# Side-chain preferences at the interface of a minibinder with CsrA

A lone tryptophan lies near the C-terminus of the translational regulator CsrA from Bacillales, at one end of an extended site made of two helices and their adjoining loops. An 86-residue minibinder meets this site with three helices of its own.

Target sequence: MLILSRKKGQSIIINNNIEIVISSIDGDQVKVGINAPIEVNILRKEVYDAVQESNRQALRTSMNLEELKKWSNMEK

Starting binder: SLEELPEKTKKMYIMLWDALLNYKENGLSINEFKEFVRDFARFGRRVLKKIRREGTPEQAYDFKMMLKFYVENEWELVEEIEKAEQ

Computed backbone of the complex, before any changes:
């Protein structure tokens, strides 16, 4: 794992085309700005983990087609 | 409530994902599952609109990314099923 020290307003460059900027440091909160090409997916780890957990939960759940149809019809 | 909508989206995703993983056992055509994916995406876009109006930009971005991965996963699996049947 690489560890770099940065002050407020300083940046890290990744792969020549991704920039991570330290926008503010306020106690235990750090705000980061990210500049990247549109094809680069950027998301909170908690969001990524929730998607992966949803996939695992489906593998353990019995299918309920009637409930799915109900949800689908409510959206039509 | 605004907090309930991401949970409803997750629940619908889990049901659809499970149904796709068990495609052969469901007795439905792949075209019927494609309709479910389209309905899911339509629902997700409505939720995103509501979050954009009533939530923070951060909440809207997180939901947008979650929805993007869900829909991509669903279409990837639909595509794999179609390949296996051709």
């Amino acid at each position: 794992m690489l560890i770099l020290s940065r002050k407020k307003g300083q940046s890290i460059i990744i792969n020549n085309n991704i920039e991570i900027v330290i926008s503010s440091i306020d106690g235990d909160q750090v705000k980061v700005g990210i500049n990247a090409p549109i094809e680069v997916n950027i998301l909170r780890k908690e969001v990524y983990d929730a998607v992966q957990e949803s996939n695992r939960q489906a593998l353990r759940t019995s299918m309920n087609l009637e409930e799915l149809k109900k949800w689908s019809n409510m959206e039509k | 409530s605004l907090e309930e909508l991401p949970e409803k989206t997750k629940k619908m995703y889990i049901m659809l994902w499970d149904a796709l993983l068990n495609y052969k056992e469901n007795g439905l055509s792949i075209n019927e599952f494609k309709e479910f994916v389209r309905d899911f995406a339509r629902f997700g876009r409505r939720v995103l609109k509501k979050i954009r109006r009533e939530g923070t930009p951060e909440q809207a971005y997180d939901f947008k990314m979650m929805l993007k991965f869900y829909v991509e996963n669903e279409w990837e699996l639909v595509e794999e099923i179609e390949k296996a049947e051709q």

All structures here are computed, so every effect on binding is a prediction, not a measurement. Each step makes one swap in the template, the best binder up to that point.

## Helix 1 and the middle of the site

The predicted affinity of the N26→T variant, set against the starting binder, comes out ahead. Asparagine at this helix 1 position rests against target M63, whereas threonine reaches both M63 and L65, and binder L28 gains contact with target K69. Threonine's methyl group plausibly suits this hydrophobic patch better than an amide does. T26 enters the template.

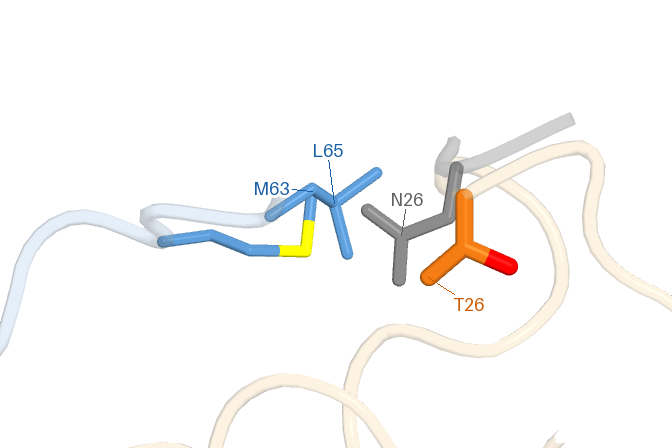
N26→T beside target M63 and L65, with the old side chain in gray, the new one in orange and target residues in blue. Dashes in these pictures mark polar contacts in a single prediction; some don't hold up in repeat predictions, and the text doesn't count them.

W17→R is likely an improvement in modelled binding. Arginine lies against target N55 and A58 just as tryptophan does, while binder Y13 and F69 lose packing against target N55 and Y48, respectively. The contacts do not explain the gain, though a flexible, polar side chain may be easier to accommodate beside N55. R17 is carried forward.

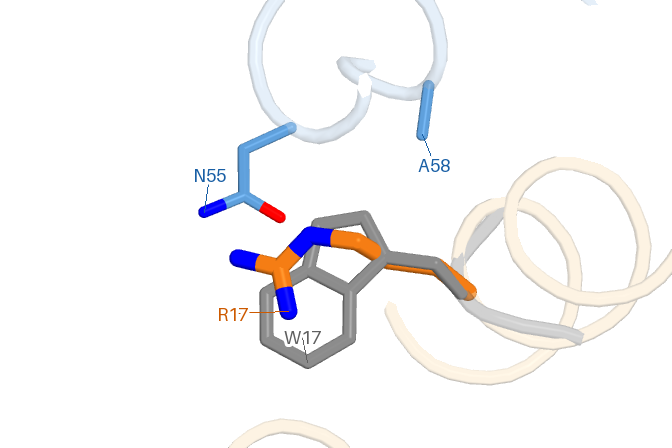
W17→R with target N55 and A58.

With D18→N, the binder is predicted to bind more strongly than the template. Aspartate touches target M63 and hydrogen-bonds to its backbone; asparagine instead contacts target A58 and T61 and bonds to the backbone of both. The benefit could come from these new bonds or from removing a negative charge near backbone carbonyls. The template now carries T26, R17 and N18.

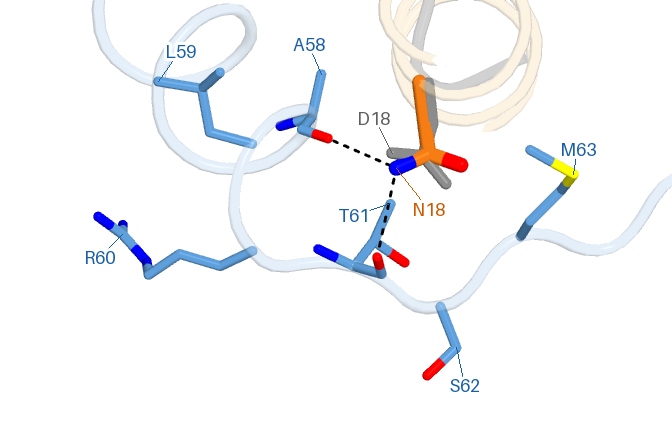
D18→N along the target stretch from A58 to M63.

## Helices 2 and 3 and the flanks of the site

For variant F33→K, computed affinity is far lower than the template's. The helix 2 phenylalanine only grazes target L68, and the lysine variant cannot be placed reliably on the target, so its contacts are unknown. One possibility is that F33 supports the binder's own hydrophobic core, which a charge would disturb. F33 stays.

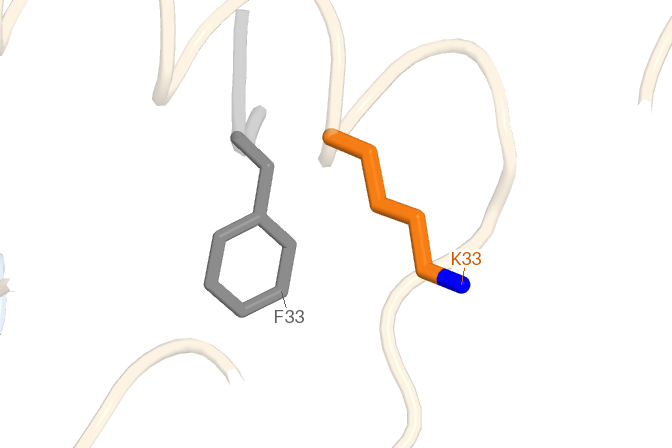
F33→K, with the old binder laid onto the new pose and no target residue close enough to draw.

In silico, R42→N should leave affinity about where it is. Arginine at this helix 2 position merely brushes target E75, and asparagine makes no lasting contact with the target. Despite their opposite charges, binder R42 and target E75 seem to contribute little as a pair. The template is unchanged.

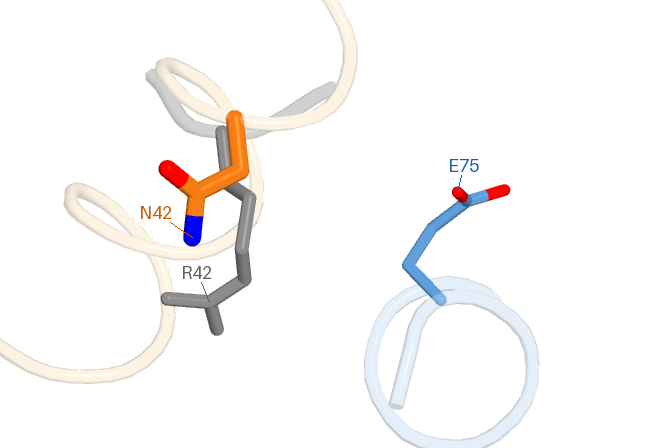
R42→N near target E75.

Given Y61→I, predicted binding drops. The helix 3 tyrosine lies against target I42 and hydrogen-bonds to its backbone, while isoleucine holds no stable contact. The shorter side chain has no hydroxyl and presumably cannot reach this target loop, so the packing and the bond go together. Y61 is retained.

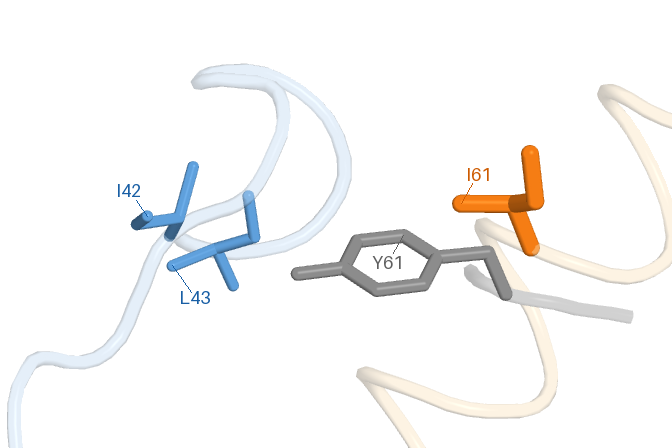
Y61→I with target I42 and L43.

The modelled affinity of the F69→L variant comes out about even with the template's. Phenylalanine, on helix 3, spans target N41, Y48 and V51; leucine keeps only V51, and elsewhere binder D39 adds packing against target S72. A hydrophobic contact with V51 may be most of what this position needs. The template keeps F69.

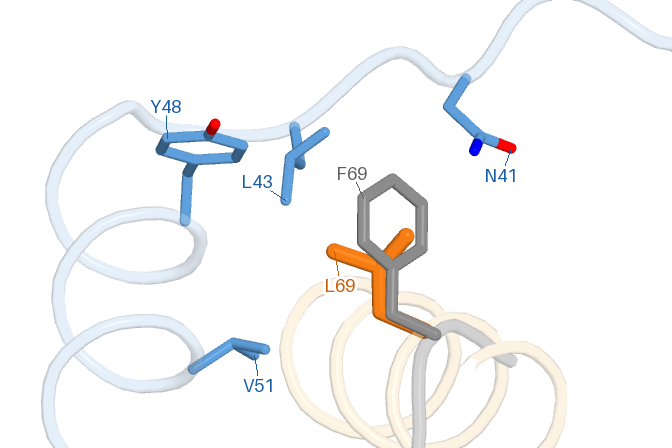
F69→L among target N41, L43, Y48 and V51.

## The target's connecting loop and C-terminal helix

L16→R is likely a large setback for predicted binding. Both side chains reach from helix 1 to target L68, but with arginine, binder N22 loses target M63, and binder L28 and F36 both lose target K69. A new contact between binder M66 and target V47 does not make up the difference. Pressing a charge against a leucine probably unsettles the surrounding interface, and the swap is discarded.

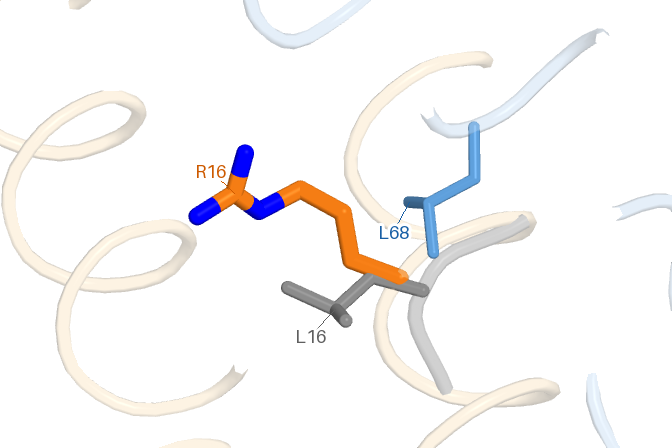
L16→R against target L68.

The N18→S binder is expected to bind about as strongly as the template. Serine gives up the backbone bonds to target A58 and T61 and only skims those residues, S62 and M63, while binder A19 gains contact with target M63. The bonds therefore look dispensable, which points to charge removal as the source of the earlier gain here. N18 remains.

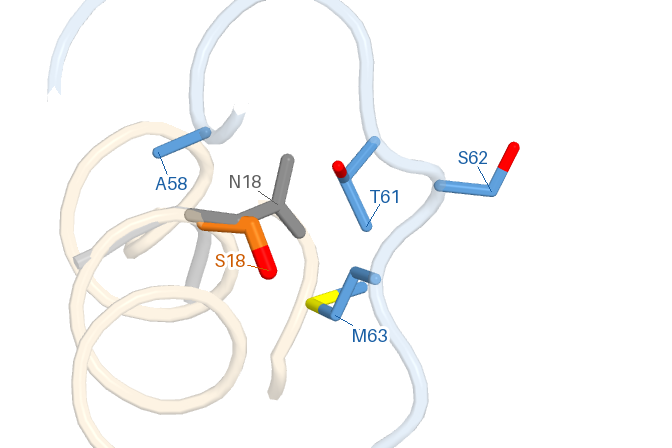
N18→S with target A58, T61, S62 and M63.

For variant F43→W, predicted affinity is similar to the template's. Phenylalanine on helix 2 leans on target E75, and tryptophan keeps that contact while extending to target W71. The added aromatic contact brings no evident benefit, and the swap is not adopted.

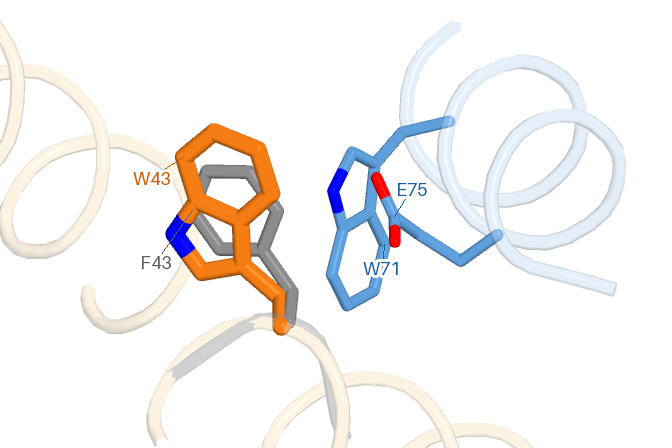
F43→W with target W71 and E75.

By calculation, D39→N should not appreciably alter affinity. The helix 2 aspartate hydrogen-bonds to target S72 and forms a salt bridge with target K76. Asparagine loses the bridge but bonds to both the side chain and backbone of S72, and rests against target E75 and K76. The two arrangements may roughly balance, and D39 stays.

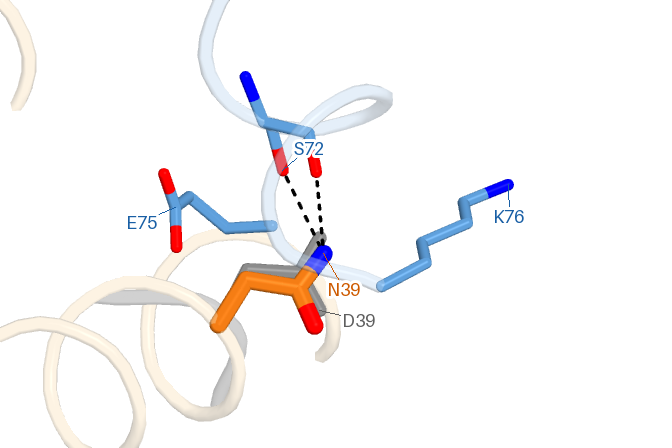
D39→N beside target S72, E75 and K76.

Given N18→A, modelled binding stays level. Alanine touches target T61 without asparagine's hydrogen bonds, and binder A19 replaces binder N22 against target M63. Since asparagine, serine and alanine perform alike, the simplest reading is that this position prefers a modest neutral residue to aspartate. The template keeps N18.

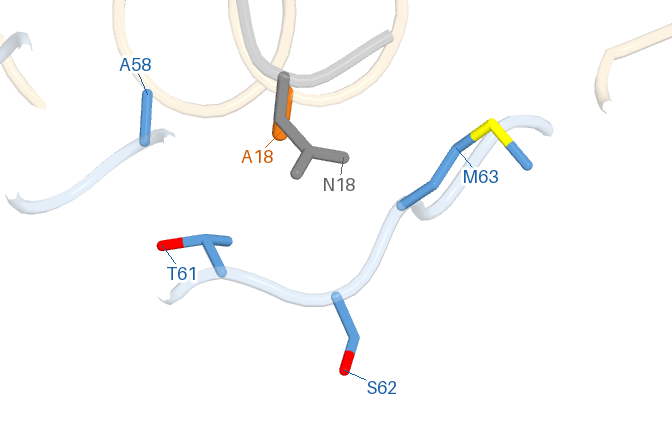
N18→A with target A58, T61, S62 and M63.

Set against the template, the computed affinity of the F43→L variant comes out even. Leucine preserves the contact with target E75, while binder M12 gains target L68 and S72. Taken with the tryptophan result, this suggests that several sizeable hydrophobic residues can serve here, with or without a ring. F43 is left in place.

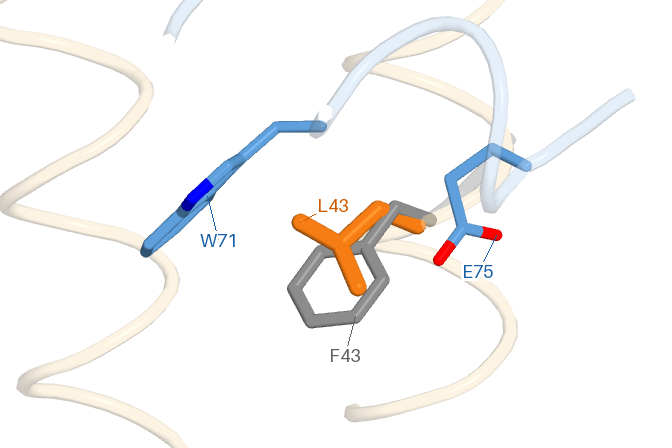
F43→L near target W71 and E75.

## The surface around target L68

F36→L is likely a wash for predicted binding. The helix 2 phenylalanine covers target L68, K69 and S72, whereas leucine meets L68 alone. That nonpolar contact may be the useful part of the ring's footprint. The swap is not carried forward.

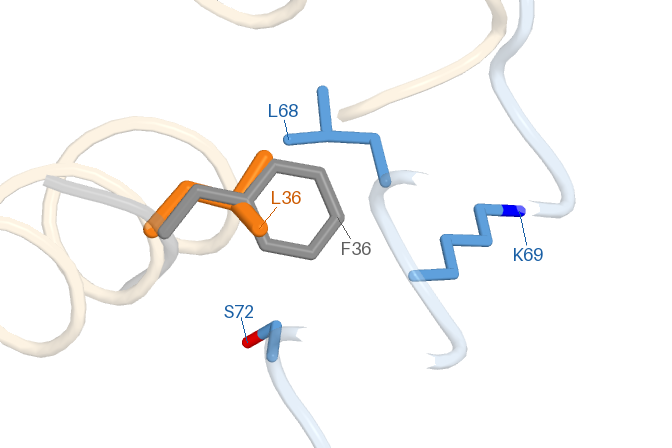
F36→L facing target L68, K69 and S72.

With M15→Y, the binder is modelled to hold the target about as strongly as the template does. Methionine on helix 1 contacts target E67 and L68; tyrosine trades L68 for N64, and binder F43 gains a backbone hydrogen bond with target E75. These gains and losses appear to cancel, and M15 stays.

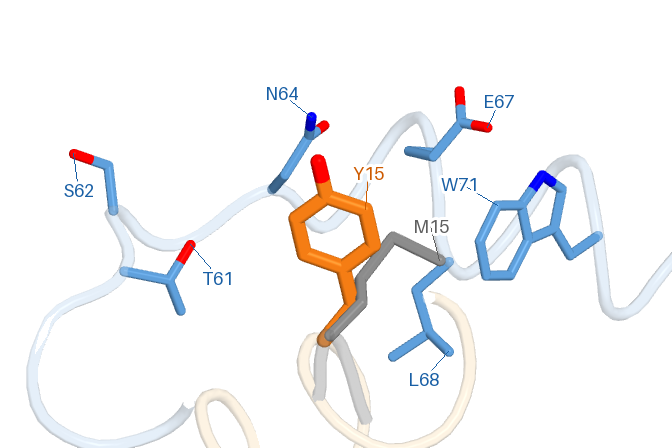
M15→Y amid target residues including N64, E67 and L68.

For variant F36→V, expected affinity is similar to the template's. Valine loses the ring's contact with target K69 but still reaches L68 and S72. Like leucine, it keeps a hydrophobic group on L68, which seems to matter more than side-chain size. F36 remains.

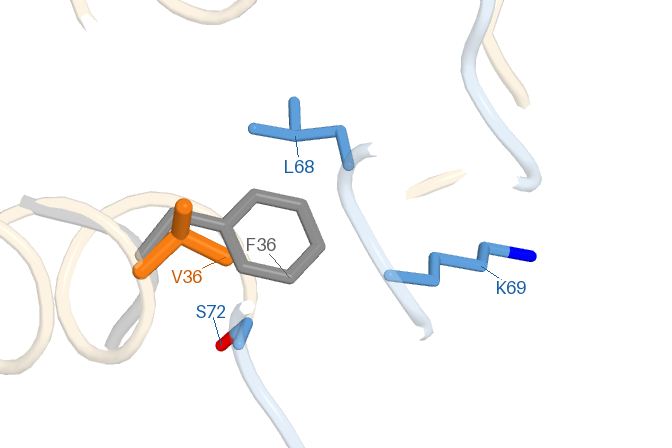
F36→V facing target L68, K69 and S72.

In silico, L28→V should make little difference to affinity. This binder loop residue shifts from target K69 to target L65, while binder T26 lets go of L65. Packing appears to be redistributed without net gain, and the template keeps L28.

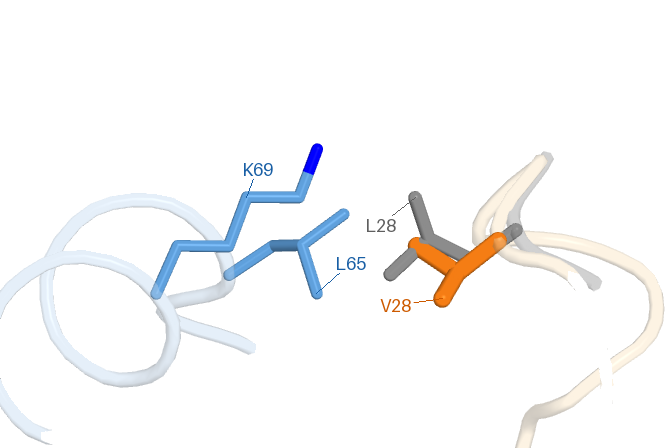
L28→V with target L65 and K69.

Given F33→L, predicted binding holds level. Leucine loses even the faint touch on target L68, and binder N18 and L28 lose packing against target A58 and K69, respectively. Tolerance of leucine but not lysine fits a role in the binder's own hydrophobic packing. F33 is retained.

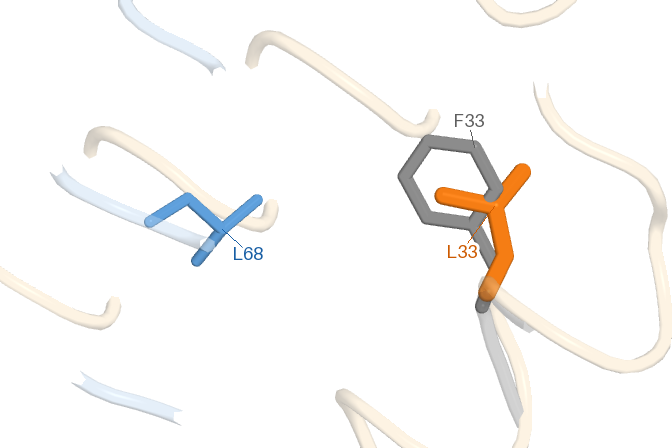
F33→L near target L68.

## What CsrA asks of a binder

The best design of the series combines N26→T, W17→R and D18→N. It is predicted to bind far better than the starting binder, and its interface is modelled with confidence.

Final binder: SLEELPEKTKKMYIMLRNALLNYKETGLSINEFKEFVRDFARFGRRVLKKIRREGTPEQAYDFKMMLKFYVENEWELVEEIEKAEQ

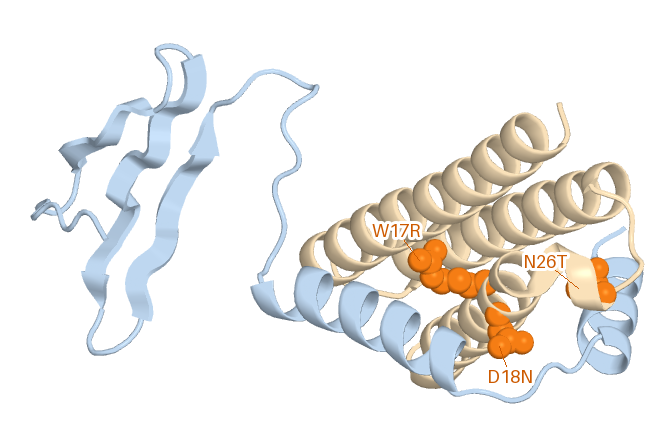
The whole final complex, with the target in pale blue, the binder in pale orange and the side chains that differ from the start as orange spheres.

Around target L68, the predictions favor a hydrophobic surface, built from binder L16 and a phenylalanine, leucine or valine at position 36. Along the middle of the site, they favor binder T26 against target M63 and L65, binder R17 beside target N55, and a small or medium neutral residue at binder position 18. Toward the site's N-terminal end, they favor binder Y61, which has the length and the hydroxyl to reach the backbone of target I42.

In the final model, binder K8 and M12 also meet target W71, and binder E58 and D62 form salt bridges with target R44, although no swap tests these positions. Binder positions 15, 28, 39, 42, 43 and 69 accept the alternatives tried without predicted gain, so an extra contact is no assurance of tighter binding. The predictions weigh against aspartate at binder position 18 and isoleucine at 61, and most heavily against a positive charge in place of the hydrophobic residues at 16 and 33.